How do you hold on to a surface that is already comfortable in water? This site on the probable cyclic pyranopterin monophosphate synthase (MoaC) of Pyrobaculum aerophilum is largely made of polar loops, and a binder must compensate for the water it displaces from them. The binder here is a 117-residue nanobody, followed through a ranked series of variants. All structures and effects on binding come from computational prediction, not from laboratory measurement.

The target sequence: MIVDISKKPDVFRYARASANADVKKCNTAVAAKAATVASRYLPFLHPLPLSATAWCKDGKFYVEGIAHWQTGVEMDVLFGVLVGLLGSGAVKIENLRVEIKQKQTTPPIIENVNTSEAPITREGDLVASAYGRMKVVNLDIVKNPVEKGHPIYAAQTAAALNAKRLCELLGGPCPSVQHFKIEIITSDSVEVRTFIKARDITPAPEALFSAGVALLTIWDMIKKYEKDENGQYPYTYISELHLD

The starting nanobody: EVQLVESGGGLVQPGGSLTLSCAASGFTFSSYDLAWYRQAPGKKRELVAYINEGGNIVYMKSVKGRFTISRDNAKNSVYLQMNSLRAEDTAVYYCAARYGDDLIDYWGQGTLVTVSS

Modelled complex:
């Protein structure tokens, strides 16, 4: 279910997300673009007119987004960081989190940012596996249906669909997926493992992407229960996402 | 003017029970999600129980099976039945209202619950 927001007023919505990753060159153009189309990939996001900016500093990758709209933009910018890092060649991502989200009554200043692109290099095995872990406050909610549906079943479906769609965001050659498998376990955290076989091109970025999408789908479905009294996520984040 | 007014807090012995009530005015109550949060001394405010506009309920792990949230849209009220109270349940309890998945739109002033022998 996409939640009914018909009575919410338009206000300026701001969020900034970040993750740690060791990449040689940051693909900020891909990150900014991905954030603006996140609702096409994360199944329960409301579409909105997002302006997004991305940058790297001190081993961290950042995306911020601004919209004058009825819903927050934190899931959109999280998606932007994920895709931007994959477009930057990341094989290990840590601490993918919302740094801040807020409402404003006055428009924020939007800067024009020079963006960079780098072609993704697809060297590696034709079989890839990825692991992801997300910290959450409310594990029991993840195990049961919520108003949006069942978080685990929705995440499995979203991941399988998205395993074939990363090329839409990155450009370049696409792996021909021959097999996809996902396992989601709830222990003291939400853990995901993806497995992909492809024909001609390594599916390593797709293994990471599908794992990240699974976790972000769960996060989006439970986010109203994860927020603190100030609407922040101090205890909810993707702590690790990496190739096996 | 929007108001959320909590009542029913007090001193209770371990193992005892209390019912908290929250009376709402100034908004279309039936369209909002309702919640109880609590804040213990020196701790951050945390979600206790949540009931959406359609009646779906979520509890934090430590209170599941002991606490029951309910709403009465005809009386514009939300309730928290607290049973088998423990010392760690001592906190100020806050009523909250939210439309959609956004930030909490309205907070009550809070009611103190003290669990001690």
């Amino acid at each position: 279910m996409i939640v009914d927001i018909s009575k919410k007023p338009d206000v300026f919505r701001y969020a900034r997300a970040s993750a740690n990753a060791d990449v040689k060159k940051c693909n900020t153009a891909v990150a900014a673009k991905a954030a603006t189309v996140a609702s096409r990939y994360l199944p329960f996001l409301h579409p909105l007119p997002l302006s997004a900016t991305a940058w790297c500093k001190d081993g961290k990758f950042y995306v911020e987004g601004i919209a004058h709209w009825q819903t927050g933009v934190e899931m959109d910018v999280l998606f932007g960081v994920l895709v931007g890092l994959l477009g930057s060649g990341a094989v290990k991502i840590e601490n993918l989190r919302v740094e801040i989200k807020q409402k404003q009554t006055t428009p924020p200043i939007i800067e024009n940012v020079n963006t960079s692109e780098a072609p993704i290099t697809r060297e590696g095995d034709l079989v890839a596996s990825a692991y992801g872990r997300m910290k959450v406050v409310n594990l029991d909610i993840v195990k049961n249906p919520v108003e949006k549906g069942h978080p685990i079943y929705a995440a499995q479906t979203a991941a399988a669909l998205n395993a074939k769609r990363l090329c839409e965001l990155l450009g370049g050659p696409c792996p021909s997926v021959q097999h996809f498998k996902i396992e989601i376990i709830t222990s003291d955290s939400v853990e995901v493992r993806t497995f992909i076989k492809a024909r001609d091109i390594t599916p390593a970025p797709e293994a990471l992407f599908s794992a990240g999408v699974a976790l972000l789908t769960i996060w989006d479905m439970i986010k109203k229960y994860e927020k603190d009294e100030n609407g922040q996520y101090p205890y909810t984040y993707i702590s690790e996402l990496h190739l096996d | 003017e929007v108001q959320l007014v909590e009542s029913g807090g007090g001193l209770v012995q371990p193992g005892g029970s209390l019912t908290l009530s929250c009376a709402a005015s100034g908004f279309t109550f039936s369209s909002y999600d309702l919640a109880w949060y609590r804040q213990a001394p020196g701790k951050k405010r945390e979600l206790v129980a949540y009931i959406n506009e359609g009646g779906n309920i979520v509890y934090m792990k430590s209170v599941k099976g002991r606490f029951t949230i309910s709403r009465d849209n005809a009386k514009n009220s939300v309730y928290l039945q607290m049973n088998s109270l423990r010392a760690e349940d001592t906190a100020v309890y806050y009523c909250a209202a939210r439309y959609g998945d956004d930030l909490i739109d309205y907070w009550g002033q809070g009611t103190l619950v003290t669990v001690s022998s």

Numbering runs sequentially along each chain, without an antibody scheme. Each candidate is compared with the parent sequence, meaning the best design up to that point.

The first candidate carries p.Asp101Met in CDR3. The starting nanobody cannot be placed reliably on the target, so its Asp101 has no assignable contacts. This candidate is predicted to underperform the parent sequence in binding. Its placement is also uncertain, leaving no structural explanation, and Asp101 stays.

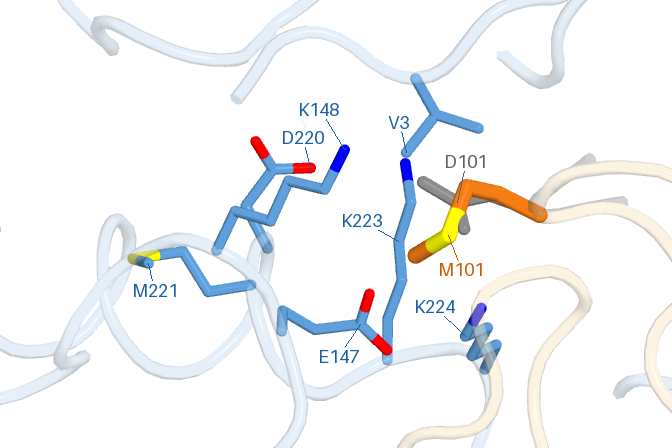
The binder's p.Asp101Met, with the old side chain gray, the new one orange, and target residues including Val3, Lys148, Lys223 and Lys224 blue. Each close-up shows one of several predicted models, with close polar atoms joined by dashes; the text follows the consensus of the predictions, so the two can differ.

In CDR2, p.Asn52Lys replaces a neutral amide, its partners likewise unknown, with a long cation. Compared with the parent sequence, it produces looser predicted binding. There is again no trustworthy complex to interpret, and the mutation is dropped.

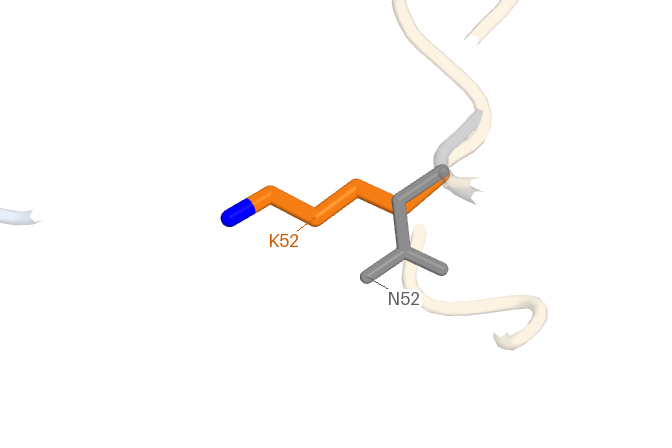
The binder's p.Asn52Lys, with the old binder superimposed on the new pose and no target residue near enough to draw.

Next, p.Arg98Asp reverses a charge in CDR3, where the arginine has no defined contacts. Once it is in the sequence, predicted affinity is far higher. The nanobody now docks convincingly, with its Asp98 forming a salt bridge to target Lys227. An arginine here was probably too bulky or repelled by nearby target lysines, so its removal may matter more than the new bridge. This candidate becomes the parent sequence.

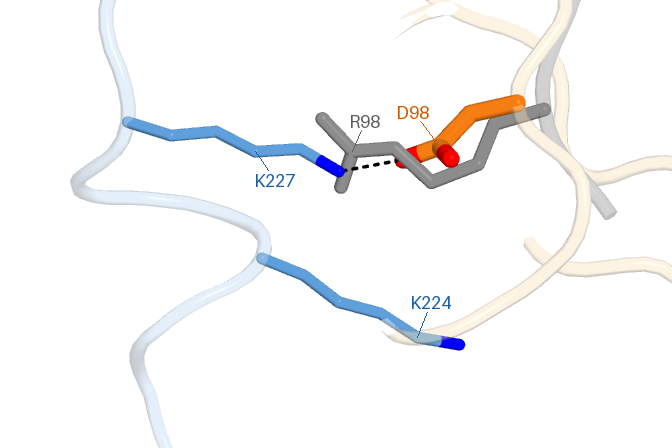
The binder's p.Arg98Asp beside target Lys224 and Lys227.

The mutation p.Leu103Met alters a CDR3 leucine that rests against target Lys101, Lys103 and Gly231. The computed affinity roughly equals that of the parent sequence. Methionine keeps target Gly231 and trades the lysines for Gln102. Elsewhere, binder Tyr99 reaches target Pro9, and binder Asp101 gains a backbone hydrogen bond with target Lys101. Gains and losses seem to cancel, and leucine is retained.

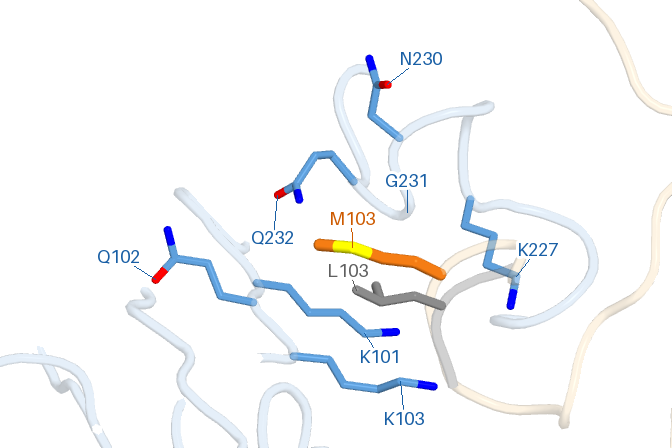
The binder's p.Leu103Met among target Lys101, Gln102, Lys103 and Gly231.

With p.Asn56Tyr, a ring replaces a CDR2 asparagine lying against target Glu147. The prediction is essentially no change from the parent sequence. The tyrosine contacts target Val146 and Glu147 and hydrogen-bonds to the backbone of target Pro145. Among other shifts, binder Lys61 pairs with target Asp140, while binder Leu103 leaves target Lys103. The added contacts bring no evident benefit, and the mutation is set aside.

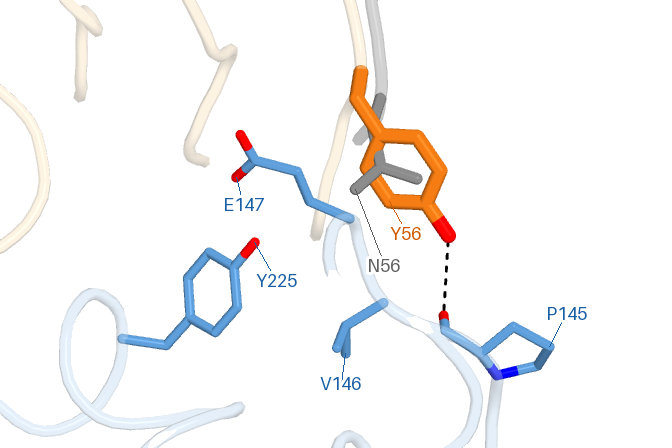
The binder's p.Asn56Tyr near target Pro145, Val146 and Glu147.

The next candidate carries p.Leu103Tyr, at the leucine touching target Lys101, Lys103 and Gly231. It about matches the parent sequence in modelled binding. Tyrosine keeps those contacts, adds target Gln102, and hydrogen-bonds to the target backbone from Lys101 to Lys103. Binder Asp102 also gains a salt bridge to target Lys101. Perhaps the new bonds only repay the cost of stripping water from the hydroxyl. The parent sequence stands.

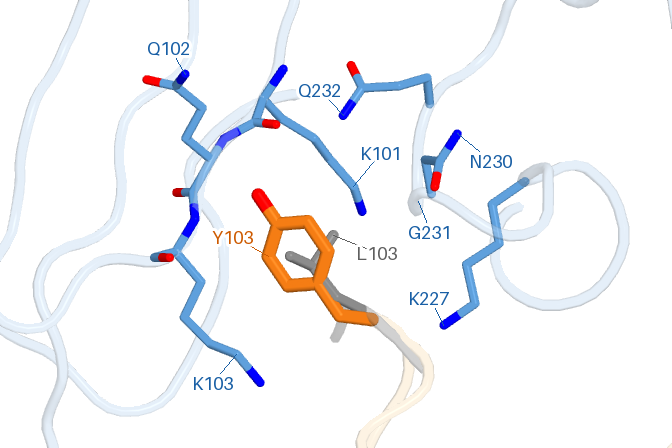
The binder's p.Leu103Tyr with target Lys101, Gln102, Lys103 and Gly231.

The mutation p.Leu103Phe replaces that same leucine, between the target's Lys101, Lys103 and Gly231, with a plain aromatic ring. It produces tighter predicted binding than the parent sequence. Phenylalanine preserves the leucine's contacts and extends to target Gln102 and Asn230, although binder Asn56 eases away from target Glu147. The likely advantage is a flat face that covers more than leucine or methionine, with no hydroxyl to desolvate. Phe103 is carried forward alongside Asp98.

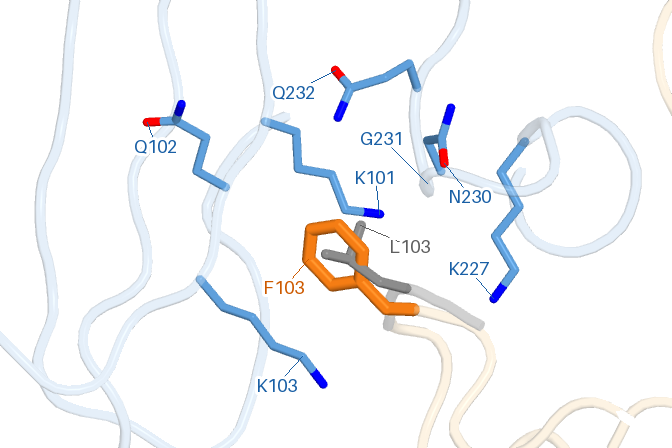
The binder's p.Leu103Phe with target Lys101, Gln102, Lys103, Asn230 and Gly231.

Back in CDR2, p.Asn56Ile changes a residue that now only grazes target Val146 and Glu147. With isoleucine in place, expected affinity is about unchanged. It settles against target Glu147, but this seemingly peripheral contact earns little, and asparagine stays.

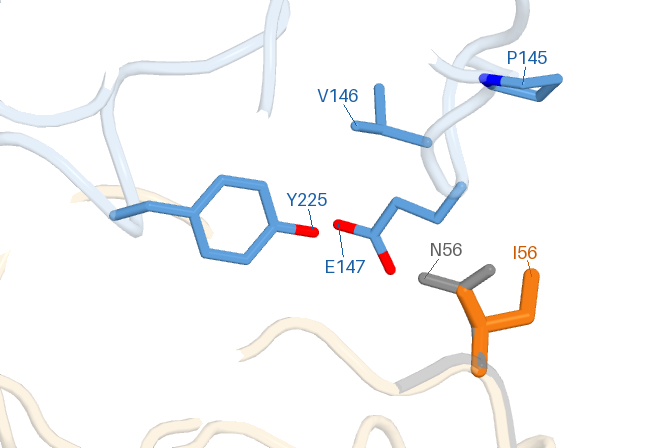
The binder's p.Asn56Ile near target Val146 and Glu147.

The mutation p.Asp98Gln neutralizes the binder's salt-bridge partner for target Lys227. The predicted affinity is level with that of the parent sequence. Glutamine only brushes target Lys224 and Lys227, and binder Ile104 loses its contact with the latter. Meanwhile, binder Lys44 hydrogen-bonds to target Tyr235, and binder Asn56 to the backbone of target Glu147. Either these gains compensate or the bridge is worth little. Asp98 remains in the parent sequence.

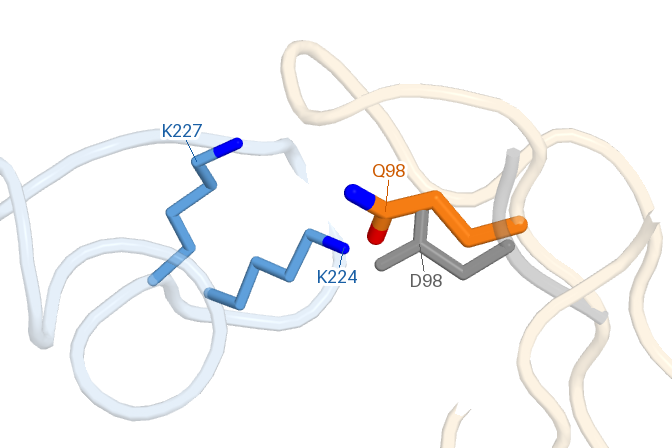
The binder's p.Asp98Gln beside target Lys224 and Lys227.

With p.Asp98Pro, the aspartate paired with target Lys227 gives way to a cyclic residue. Modelled binding is a step back from the parent sequence. Proline makes no lasting contact with the target. Neighbouring binder Tyr99 shifts from target Ile5 toward Lys8 and Pro9, and binder Ser31 loses its hydrogen bond to target Lys7. Since glutamine gives up the bridge without penalty, proline's constrained backbone is the likelier cause. The mutation is discarded.

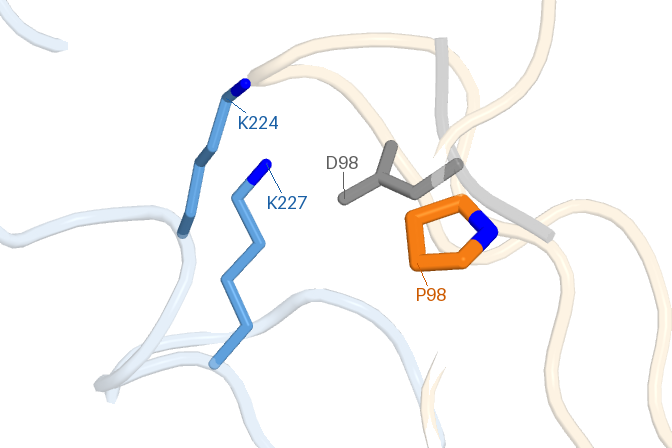
The binder's p.Asp98Pro beside target Lys224 and Lys227.

Another candidate carries p.Asp98Glu, lengthening the acid that meets target Lys227 by one methylene. It slightly outperforms the parent sequence in predicted binding. The salt bridge persists, binder Asn56 returns to target Glu147, and binder Ile104 comes off target Lys227. The extra reach may allow a more relaxed ion pair, though so small a difference supports little interpretation. Glu98 joins Phe103 in the parent sequence.

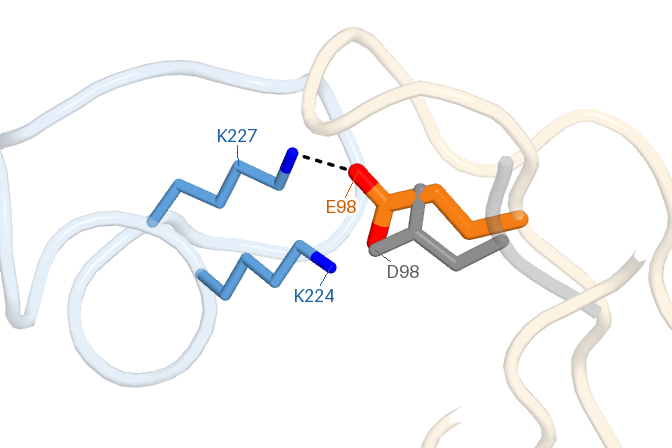
The binder's p.Asp98Glu beside target Lys224 and Lys227.

The mutation p.Asp101Trp replaces a CDR3 aspartate that now forms a salt bridge with target Lys148 and nestles against target Val3, Lys223 and Lys224. It produces far looser predicted binding than the parent sequence, and the nanobody no longer has a dependable docking position. Presumably an indole neither fits among these lysines nor balances their charge. Methionine's earlier result agrees, but neither variant separates size from charge. Asp101 is kept.

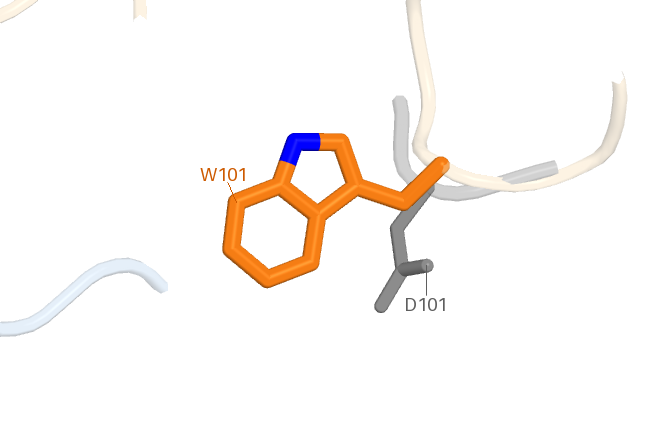
The binder's p.Asp101Trp, with the old binder overlaid on the new pose and no target residue within drawing distance.

In CDR2, p.Asn52Met removes an amide that hydrogen-bonds to target Glu147. Once methionine is in the sequence, computed affinity is lower. It lies against target Glu147, Lys224 and Tyr225, and binder Glu98 gains a salt bridge to target Lys224. However, binder Lys44, Asn56 and Asp101 lose their respective contacts with target Tyr235, Glu147 and Lys223. A short hydrogen-bonding residue probably fits better than a long one, consistent with the lysine result, and Asn52 stays.

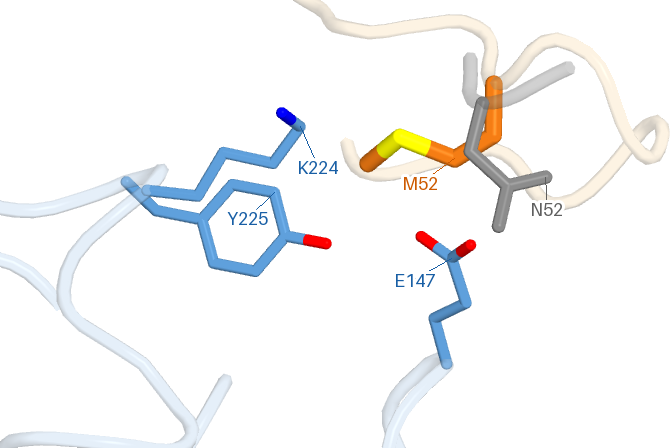
The binder's p.Asn52Met with target Glu147, Lys224 and Tyr225.

The mutation p.Asn56Lys puts a positive charge where asparagine leans on target Glu147. Its predicted affinity about equals that of the parent sequence. The lysine touches target Val146 and forms no salt bridge with the glutamate. As with tyrosine and isoleucine, the position seems indifferent, and the mutation is not adopted.

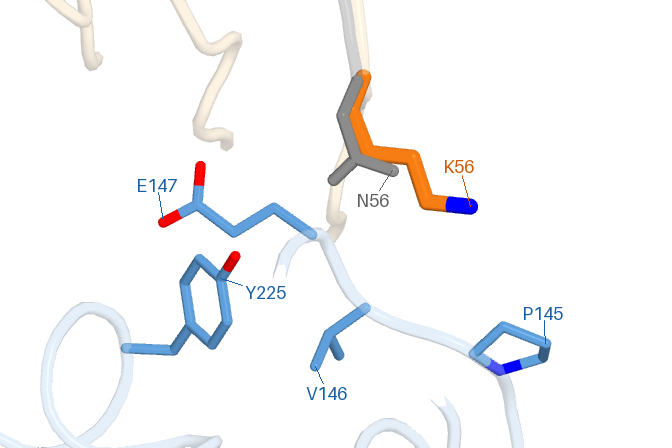
The binder's p.Asn56Lys near target Val146 and Glu147.

The best design overall combines p.Arg98Glu and p.Leu103Phe. It ranks far above the start in predicted binding, and its interface is modelled with confidence.

Its sequence: EVQLVESGGGLVQPGGSLTLSCAASGFTFSSYDLAWYRQAPGKKRELVAYINEGGNIVYMKSVKGRFTISRDNAKNSVYLQMNSLRAEDTAVYYCAAEYGDDFIDYWGQGTLVTVSS

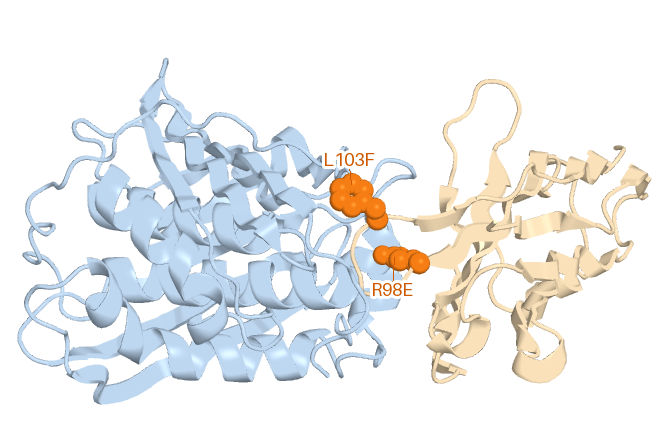
The whole final complex, with the target pale blue, the binder pale orange, and binder Glu98 and Phe103 as orange spheres.

The predictions favor an acidic CDR3 with aromatic support against this lysine-rich surface. Binder Glu98 pairs with target Lys227 and binder Asp101 with target Lys148. At binder position 98, glutamate is only slightly ahead of aspartate, and neutral glutamine is tolerated. At binder position 103, phenylalanine is preferred to leucine, methionine or tyrosine, spanning the target's Lys101–Lys103 strand and Asn230–Gly231 loop. In CDR2, Asn52 supplies a compact hydrogen-bond partner for target Glu147, while position 56 accepts varied chemistry without gain.

Other modelled contacts are untested by mutation. Binder Asp102 bridges to target Lys8 and Arg13, binder Asp105 bridges to target Lys8 and Lys103, and binder Tyr99 lies along the target's N-terminal loop. Binder Leu47, Tyr50 and Val58 gather around target Tyr225.

In the binder, the predictions argue against arginine or proline at 98, large hydrophobic residues at 101, and long side chains at 52. They also caution against judging a mutation by its added contacts, which here often leave expected affinity where it was.